# Substitutions in a minibinder against a metagenomic tail protein

The target was a tail protein from metagenomes, possibly a single domain of it: MPGETDQVKWRGVRPIYGIRGVWPAIDAVRVEAWKSAVGVAIETIYTVPANKKLFIASCFISSRLSANAACYGQVIVTDSGAVVKVYPYIHEYEIAGQMATGMYYMPALEAEAGWLVKVKSSHADLIATGIIHGWLEDA

The starting minibinder was: QPSPAGMLPLEIIRDIQRNNRLPEGLSDRQIREAIDYAAEYLKDHKVAKVILADEKLSDRGRLMALAQVMARQ

Predicted complex (target, then binder):
């Protein structure tokens, strides 16, 4: 019993010292969500359910710019009163074309119950699709 | 780490870049001063000018966007 099983048990125990967002909890619910902002627009990608916390592990923007213009696409997280709380990602554009860029987060970014993950496009010729991956845990 | 009331513009920007969040308890003056710092740093950056001119952004949103643009420089 000692030694062999102790090493396996120890390695199976996550060190939880008040740090969340490194590993999903055993009962975490996977989240994959996306939304497009077309032209000068802001759109909601995801609303964090009541009594849950969202952990954002990655955030991407897939975009199309139909004419040369200085502009940007952005993913933000606001509270229910539209106050920006987290800014996962921004990407700048100048030259017409298509691209996808993004970022991974370790530990994951946190968003509280009732907060909104949004994608913004800053220009009439831009389509910005915001894409997040992550999970929900109890708050 | 310095209290939010004592944070200088670059300290605020670096904290945003590290944490993807605005430090709590910043005054409106601190936010505007950090925006001014970022605007000077990015004075030749075309997209930064678009962010500065965007009337739909709050000052908090503007600062967060500029801090991230600075990180990519």
């Amino acid at each position: 019993m000692p030694g062999e099983t102790d090493q396996v048990k120890w390695r199976g125990v996550r060190p939880i010292y008040g740090i969340r967002g490194v590993w999903p909890a055993i009962d975490a619910v996977r989240v994959e969500a996306w939304k497009s902002a077309v032209g000068v627009a802001i759109e909601t990608i995801y609303t964090v359910p009541a009594n849950k916390k969202l952990f954002i592990a990655s955030c991407f923007i897939s975009s199309r710019l139909s004419a040369n213009a200085a502009c940007y696409g952005q993913v933000i997280v606001t509270d229910s009163g539209a106050v920006v709380k987290v800014y996962p990602y921004i990407h700048e554009y100048e030259i017409a074309g298509q691209m996808a860029t993004g970022m991974y987060y370790m530990p994951a970014l946190e968003a509280e119950a009732g907060w909104l993950v949004k994608v913004k496009s800053s220009h009439a010729d831009l389509i910005a699709t915001g894409i997040i991956h992550g999970w929900l845990e109890d708050a | 780490q310095p209290s939010p009331a004592g944070m200088l513009p670059l300290e605020i920007i670096r904290d945003i870049q590290r944490n993807n969040r605005l430090p709590e308890g910043l005054s409106d003056r601190q936010i505007r001063e950090a925006i001014d710092y970022a605007a000077e740093y990015l004075k030749d950056h075309k997209v930064a000018k678009v962010i500065l001119a965007d009337e739909k952004l709050s000052d908090r949103g503007r600062l967060m966007a500029l801090a991230q643009v600075m990180a990519r420089q």

Every structure and binding outcome described here was computed, not measured.

## Step 1: Asp44Gly

Binder Asp44 sat in a loop and made no steady contact with the target. With glycine there, the design was predicted to bind better and became the baseline. Gly44 made no steady contact either, although binder Ala65 now packed against target Tyr87. Glycine tolerates unusual backbone angles and may have eased the turn before helix 3.

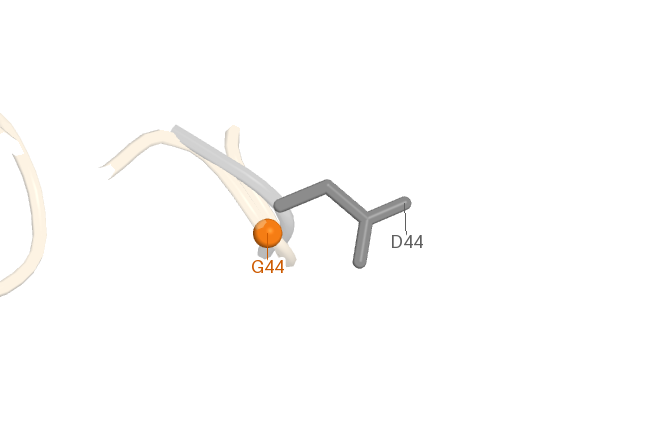
Asp44Gly, with no target residue near enough to draw; close-ups show old side chains in gray, new ones in orange and target residues in blue. The close-ups each come from a single predicted structure, whose polar contacts are dashed; only those that persist from model to model count as bonds in the text.

## Step 2: Gln68Arg

In helix 4, Gln68 hydrogen-bonded to the backbone of target Tyr87 and lay against Tyr87 and Ile90. The calculation disfavored arginine. It kept the packing but lost the hydrogen bond, suggesting that the shorter amide fitted this backbone better.

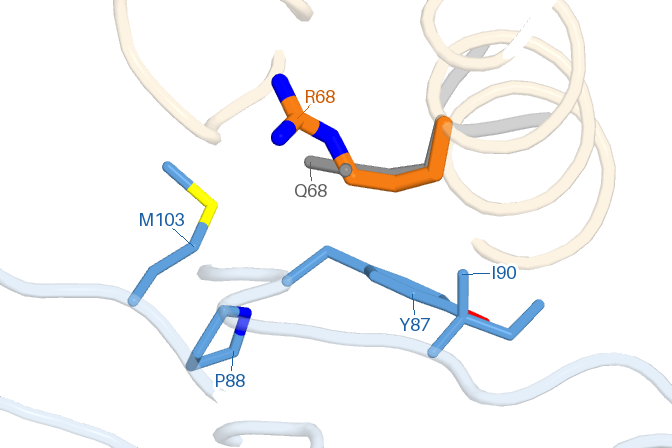
Gln68Arg beside target Tyr87, Pro88, Ile90 and Met103.

## Step 3: Val50Lys

Val50, in helix 3, rested on target Ala70 and Tyr72. The lysine variant was less likely to bind, by the model. Lys50 retained only Ala70, while binder Val47 gained target Cys71. A flexible, charged side chain probably covered this nonpolar patch less well.

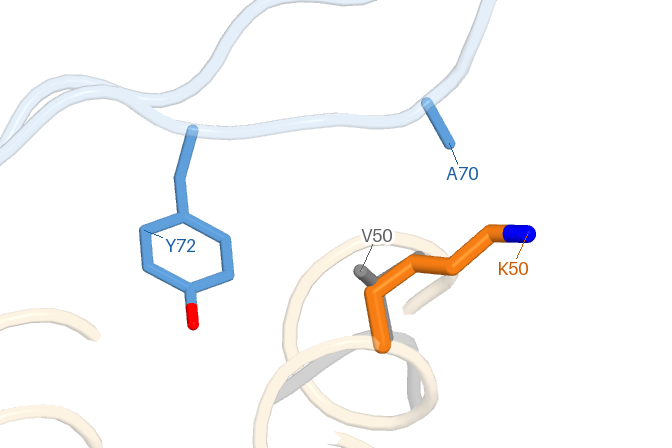
Val50Lys beside target Ala70 and Tyr72.

## Step 4: Arg21Glu

The binder's loop residue Arg21 leaned on target Val86. Reversing its charge was predicted to destabilize the complex. Glu21 only grazed target Lys85 and Val86, so lost packing may have mattered more than any attraction to the lysine.

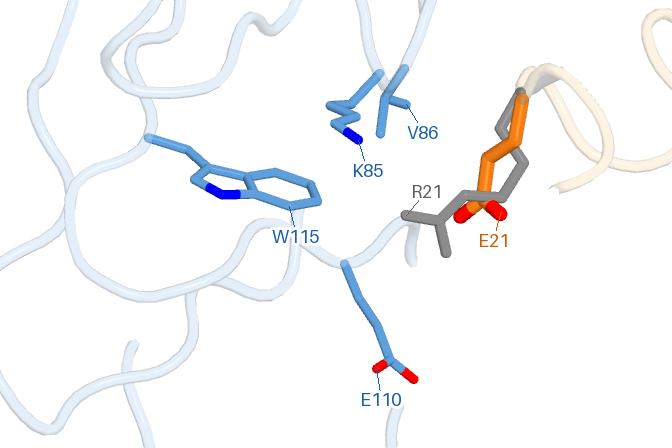
Arg21Glu near target Lys85, Val86, Glu110 and Trp115.

## Step 5: Asn20Trp, Lys46Asn and Ile51Tyr

Loop residue Asn20 paired backbone to backbone with target Tyr87, made a further hydrogen bond to that backbone and touched Leu109. In helix 3, Lys46 lay against target Glu94 and Ile51 against Tyr72. The triple variant was predicted to bind far worse. The model could not place it reliably on the target; the bulky rings may have crowded the interface, but no single substitution could be blamed.

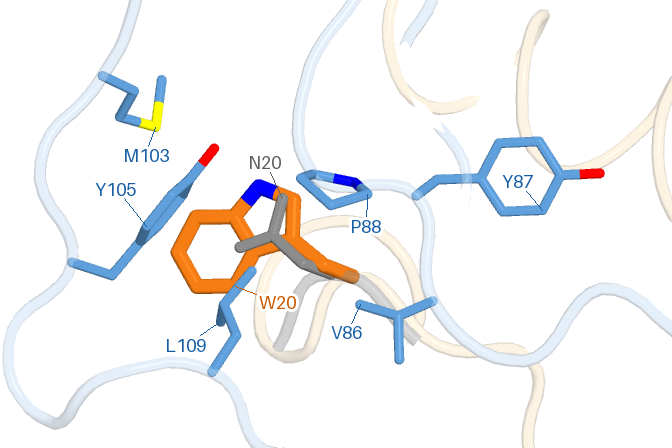
Asn20Trp among target Val86, Tyr87, Pro88, Met103, Tyr105 and Leu109.

## Step 6: Asn20His

Asn20, with its bonds to target Tyr87 and its contact with Leu109, was next replaced alone. Histidine was favored by the calculation and entered the baseline. It preserved those interactions, added a hydrogen bond to the backbone of target Pro88, and packed against Tyr87, Met103 and Tyr105. Its compact, polar ring apparently combined bonding with fuller packing, outweighing binder Gln68's lost bond to Tyr87.

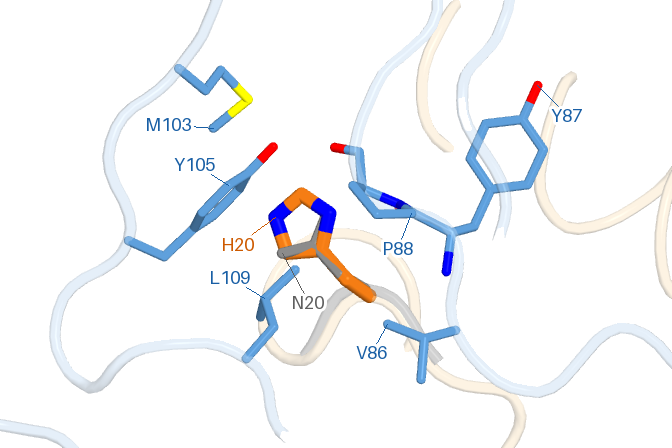
Asn20His among target Tyr87, Pro88, Met103, Tyr105 and Leu109.

## Step 7: Gly6Asn

Gly6 occupied a binder loop with no lasting target contact. Asparagine left predicted binding essentially unchanged and was not kept. It too stayed off the interface, though binder Val47 lost its packing on target Tyr72.

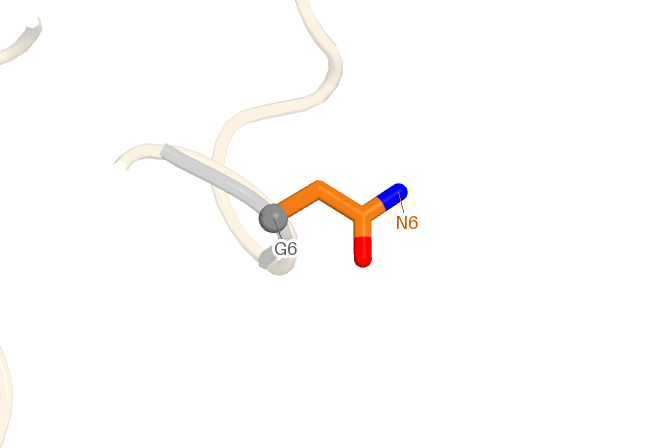
Gly6Asn, with no target residue close enough to show.

## Step 8: Arg21Ile, Lys46Leu and Val47Ile

Arg21 touched target Val86, Lys46 touched Glu94, and Val47 in helix 3 sat on Ala70, Tyr72 and Glu92. Together the substitutions were strongly disfavored by the calculation. Ile21 kept Val86, Leu46 moved to Ala70, and Ile47 traded Ala70 for Cys71. Binder Arg60 also left target Val83 and Val84, hinting that the binder had shifted, though the cause was not isolated.

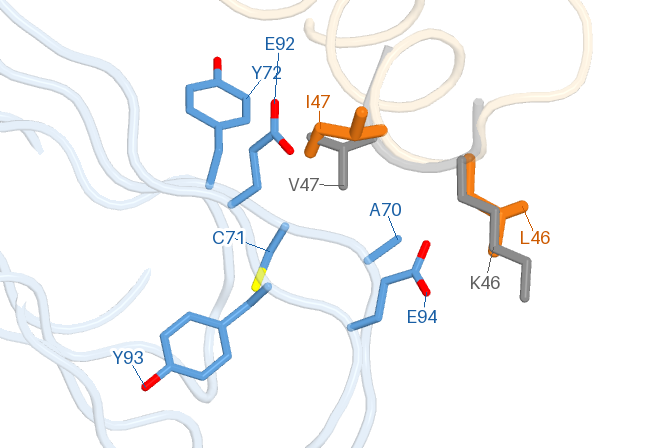
Val47Ile and Lys46Leu beside target Ala70, Cys71, Tyr72, Glu92 and Glu94.

## Step 9: Arg21Glu

Arg21, still against target Val86, was changed to glutamate again, now with His20 beside it. This time the design was about as likely to bind, by the model, and arginine stayed. Glu21 held on to Val86, consistent with packing mattering more than charge here.

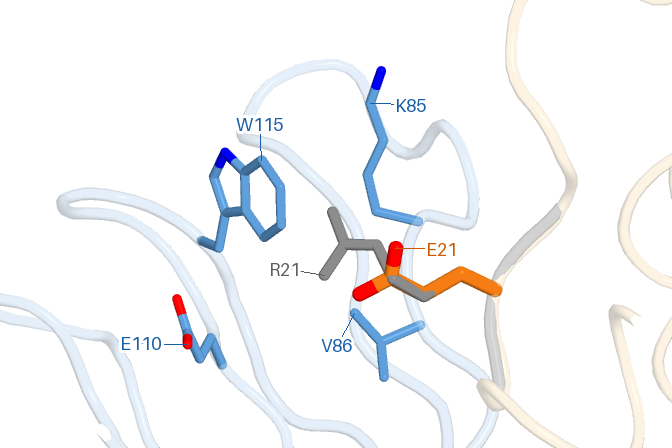
Arg21Glu near target Lys85, Val86, Glu110 and Trp115.

## Step 10: His20Leu, Arg21Lys and Asp54Asn

His20 bonded to the backbone of target Tyr87 and Pro88, and Arg21 touched Val86. Loop residue Asp54 hydrogen-bonded to target Tyr72 and formed a salt bridge with Lys120. Predicted binding was far worse. Leu20 kept the backbone pairing and packed on Tyr105 and Leu109, but could form no side-chain hydrogen bonds. Lys21 and Asn54 only brushed the target, and binder Arg60 lost its contacts, while Gln68 gained some. Any of these losses could have contributed.

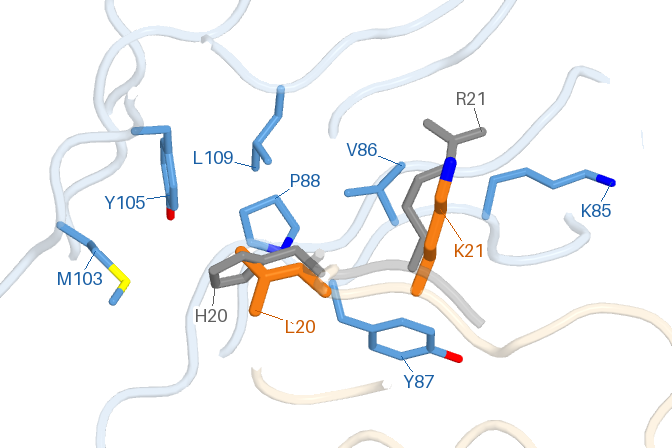
His20Leu and Arg21Lys near target Val86, Tyr87, Pro88, Tyr105 and Leu109.

## Step 11: His20Trp, Met64Tyr and Val69Asn

His20 was anchored at target Tyr87 and Pro88. In helix 4, Met64 covered target Val84 and Tyr87, and Val69 covered Ile90 and Glu92. This variant was much less likely to bind, by the model. No trustworthy complex emerged. Both such cases contained Trp20, which made its bulk suspect, but neither tested it alone.

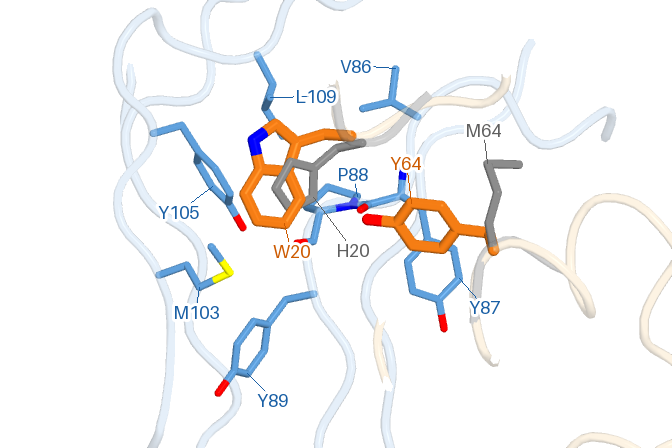
His20Trp and Met64Tyr laid onto the earlier design's pose, near target Tyr87, Pro88, Tyr89 and Tyr105.

## Step 12: Asp54Tyr

Asp54 linked the binder to target Tyr72 and Lys120. Tyrosine was predicted to destabilize the complex severely. Its ring only skimmed target Val40, Tyr72 and Lys120. Binder Val50 and Arg60 also lost contacts, while Gln68 gained some. Replacing a small charged group with a large neutral one probably both broke the polar links and displaced the binder.

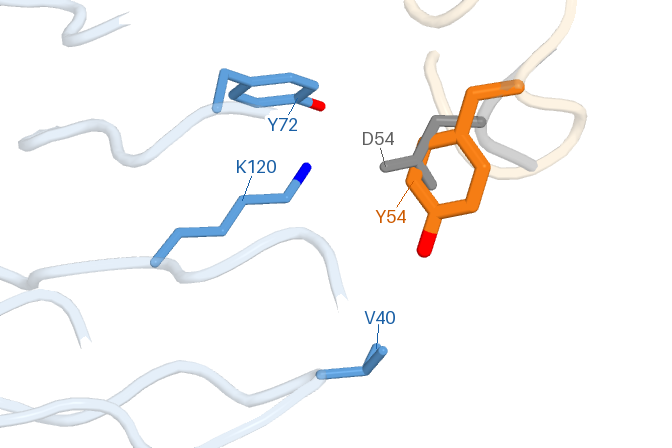
Asp54Tyr beside target Val40, Tyr72 and Lys120.

## Step 13: Met64Arg, Ala65Leu and Arg72Lys

Along helix 4, Met64 touched target Val84 and Tyr87, Ala65 touched Tyr87, and Arg72 hydrogen-bonded to Tyr89, His91 and the Ile90 backbone. The calculation strongly disfavored the combination. Arg64 bonded to Tyr87 but left Val84, and Lys72 kept the hydrogen bonds and added a salt bridge to Glu92. Leu65 reached target Tyr72, Gln74 and Ile90, while binder Val50 lost Tyr72 and Asp54 lost both partners. The larger leucine may have pushed these residues away, though it was not tested alone.

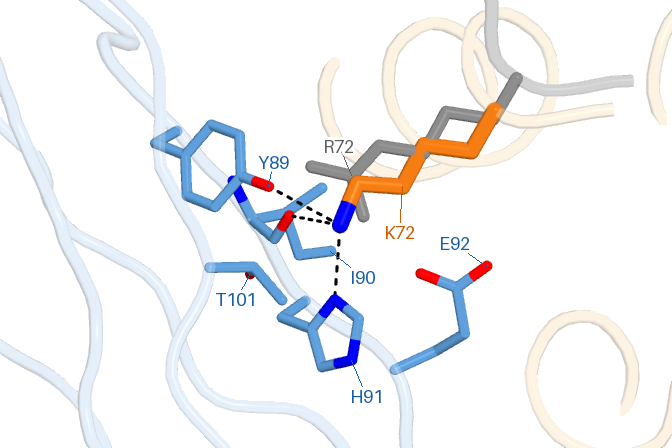
Arg72Lys beside target Tyr89, Ile90, His91 and Glu92.

## Step 14: Leu63Val

Leu63 lay in helix 4 without steadily touching the target. The calculation had no real preference, so leucine remained. Valine likewise made no steady contact.

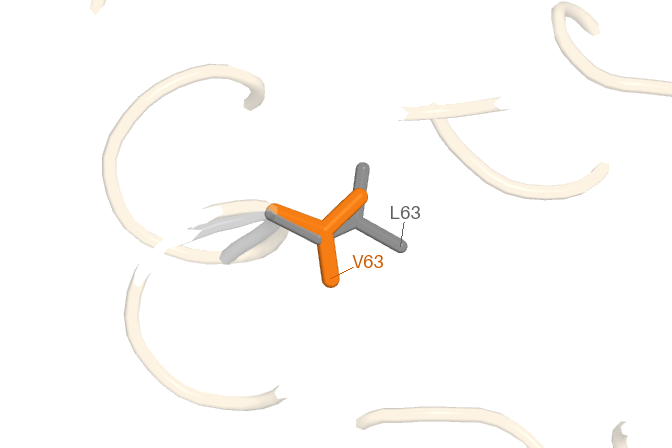
Leu63Val, with no target residue within drawing range.

## Step 15: Arg60Gln

Arg60, in helix 4, packed on target Val83 and bonded to the Val84 backbone, but lay near the like charge of Lys85. Glutamine was predicted to bind about equally well and was not adopted. It made only glancing contact with the valines, so relief from repulsion may have offset the lost interactions.

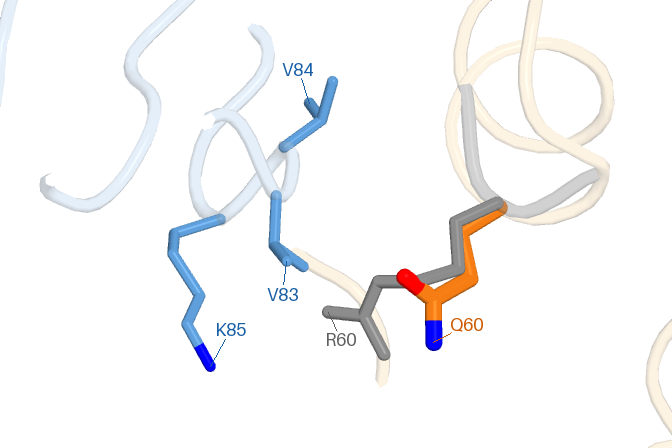
Arg60Gln beside target Val83, Val84 and Lys85.

## Step 16: Glu55Ala, Arg60Gln and Gly61Asp

Loop residue Glu55 had no steady target contact, Arg60 held target Val83 and Val84, and Gly61 in helix 4 just reached Val84 and Tyr87. The three substitutions were predicted to stabilize the complex and all entered the baseline.

Ala55 stayed off the interface. Gln60 bonded to the Val84 backbone, and both it and Asp61 hydrogen-bonded to Tyr87. Binder Gln68 regained its bond to the Tyr87 backbone, although Val50 lost its packing and Asp54 its hydrogen bond on target Tyr72. The polar network around Tyr87 plausibly explained the gain. Since Arg60Gln alone had been neutral, the benefit seemed to need at least one of its companions.

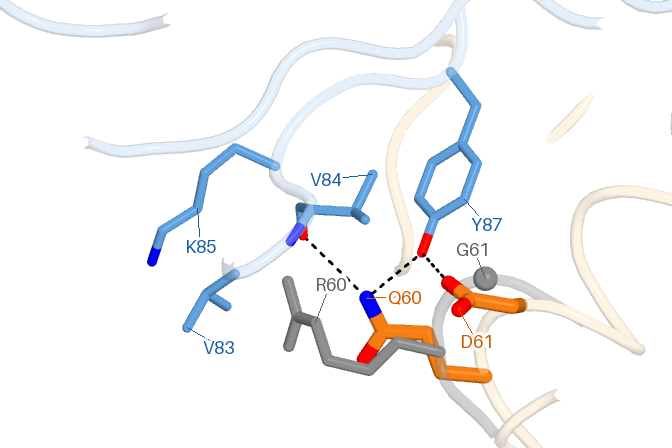
Arg60Gln and Gly61Asp beside target Val83, Val84, Lys85 and Tyr87.

## Step 17: Gln73Asn

The binder's last residue, Gln73, scarcely reached target Glu92. Asparagine made little difference to predicted binding and was not retained. It did hydrogen-bond to Glu92, but a bond at a chain end, probably mobile and wet, may be worth little.

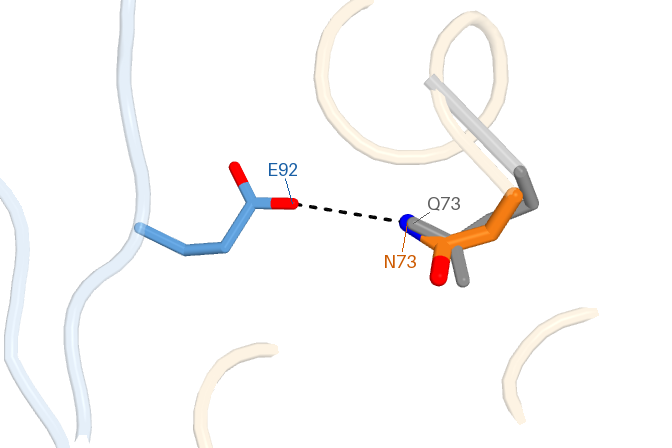
Gln73Asn beside target Glu92.

## Step 18: His20Ile

His20 bonded to the backbone of target Tyr87 and Pro88 and packed on Pro88, Met103, Tyr105 and Leu109. Isoleucine was predicted to bind far worse, so histidine stayed. Ile20 kept the backbone pairing and touched Tyr87, Pro88 and Tyr105, but lost the other hydrogen bonds, along with Met103 and Leu109. Binder His45 also left target Glu92. Nonpolar packing apparently could not replace the polar ring.

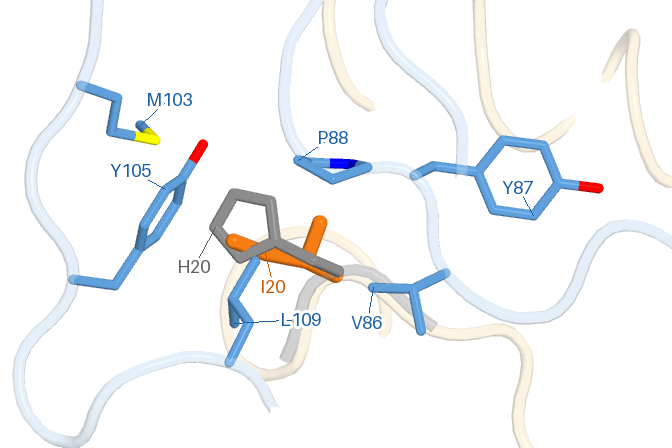
His20Ile among target Tyr87, Pro88, Met103, Tyr105 and Leu109.

## The final design

The best design came from step 16 and carried Asn20His, Asp44Gly, Glu55Ala, Arg60Gln and Gly61Asp. It was predicted to bind far better than the start, with a confidently modelled interface.

Its sequence was: QPSPAGMLPLEIIRDIQRNHRLPEGLSDRQIREAIDYAAEYLKGHKVAKVILADAKLSDQDRLMALAQVMARQ

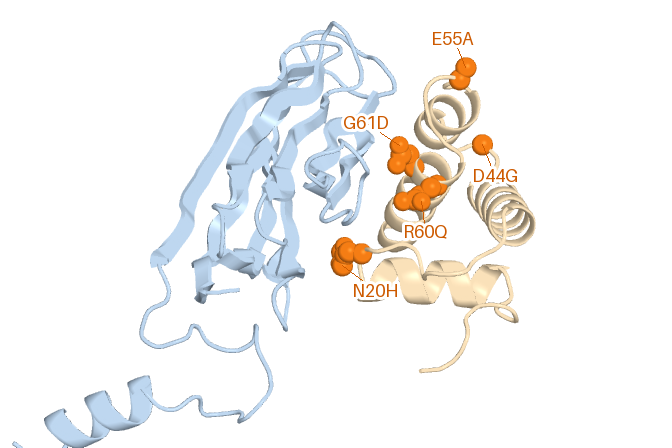
The final complex, with the target in pale blue, the binder in pale orange and side chains differing from the start as orange spheres.

## What this target wants from a binder

The predictions favored a binder organized around target Tyr87 and its loop. Binder position 20 did best with histidine, which could bond to that loop's backbone while packing on target Met103, Tyr105 and Leu109. Helix 4 surrounded Tyr87 with hydrogen bonds from Gln60, Asp61 and Gln68 and with packing from Met64.

On the neighboring strands, the model favored compact nonpolar side chains: binder Val47, Val50 and Ile51 over target Ala70 to Tyr72, and Val69 on Ile90. Binder Arg72 supplied a salt bridge to target Glu92, and glycine was preferred to aspartate at binder position 44.

The calculations argued against isoleucine at binder position 20, lysine at 50, arginine at 68 and tyrosine at 54, even though Asp54 was not among the final contacts. Glutamate at 21 was neutral at best. Combinations that put bulkier residues at 20, 47, 51, 64 or 65 were also disfavored, although their individual effects remained unresolved.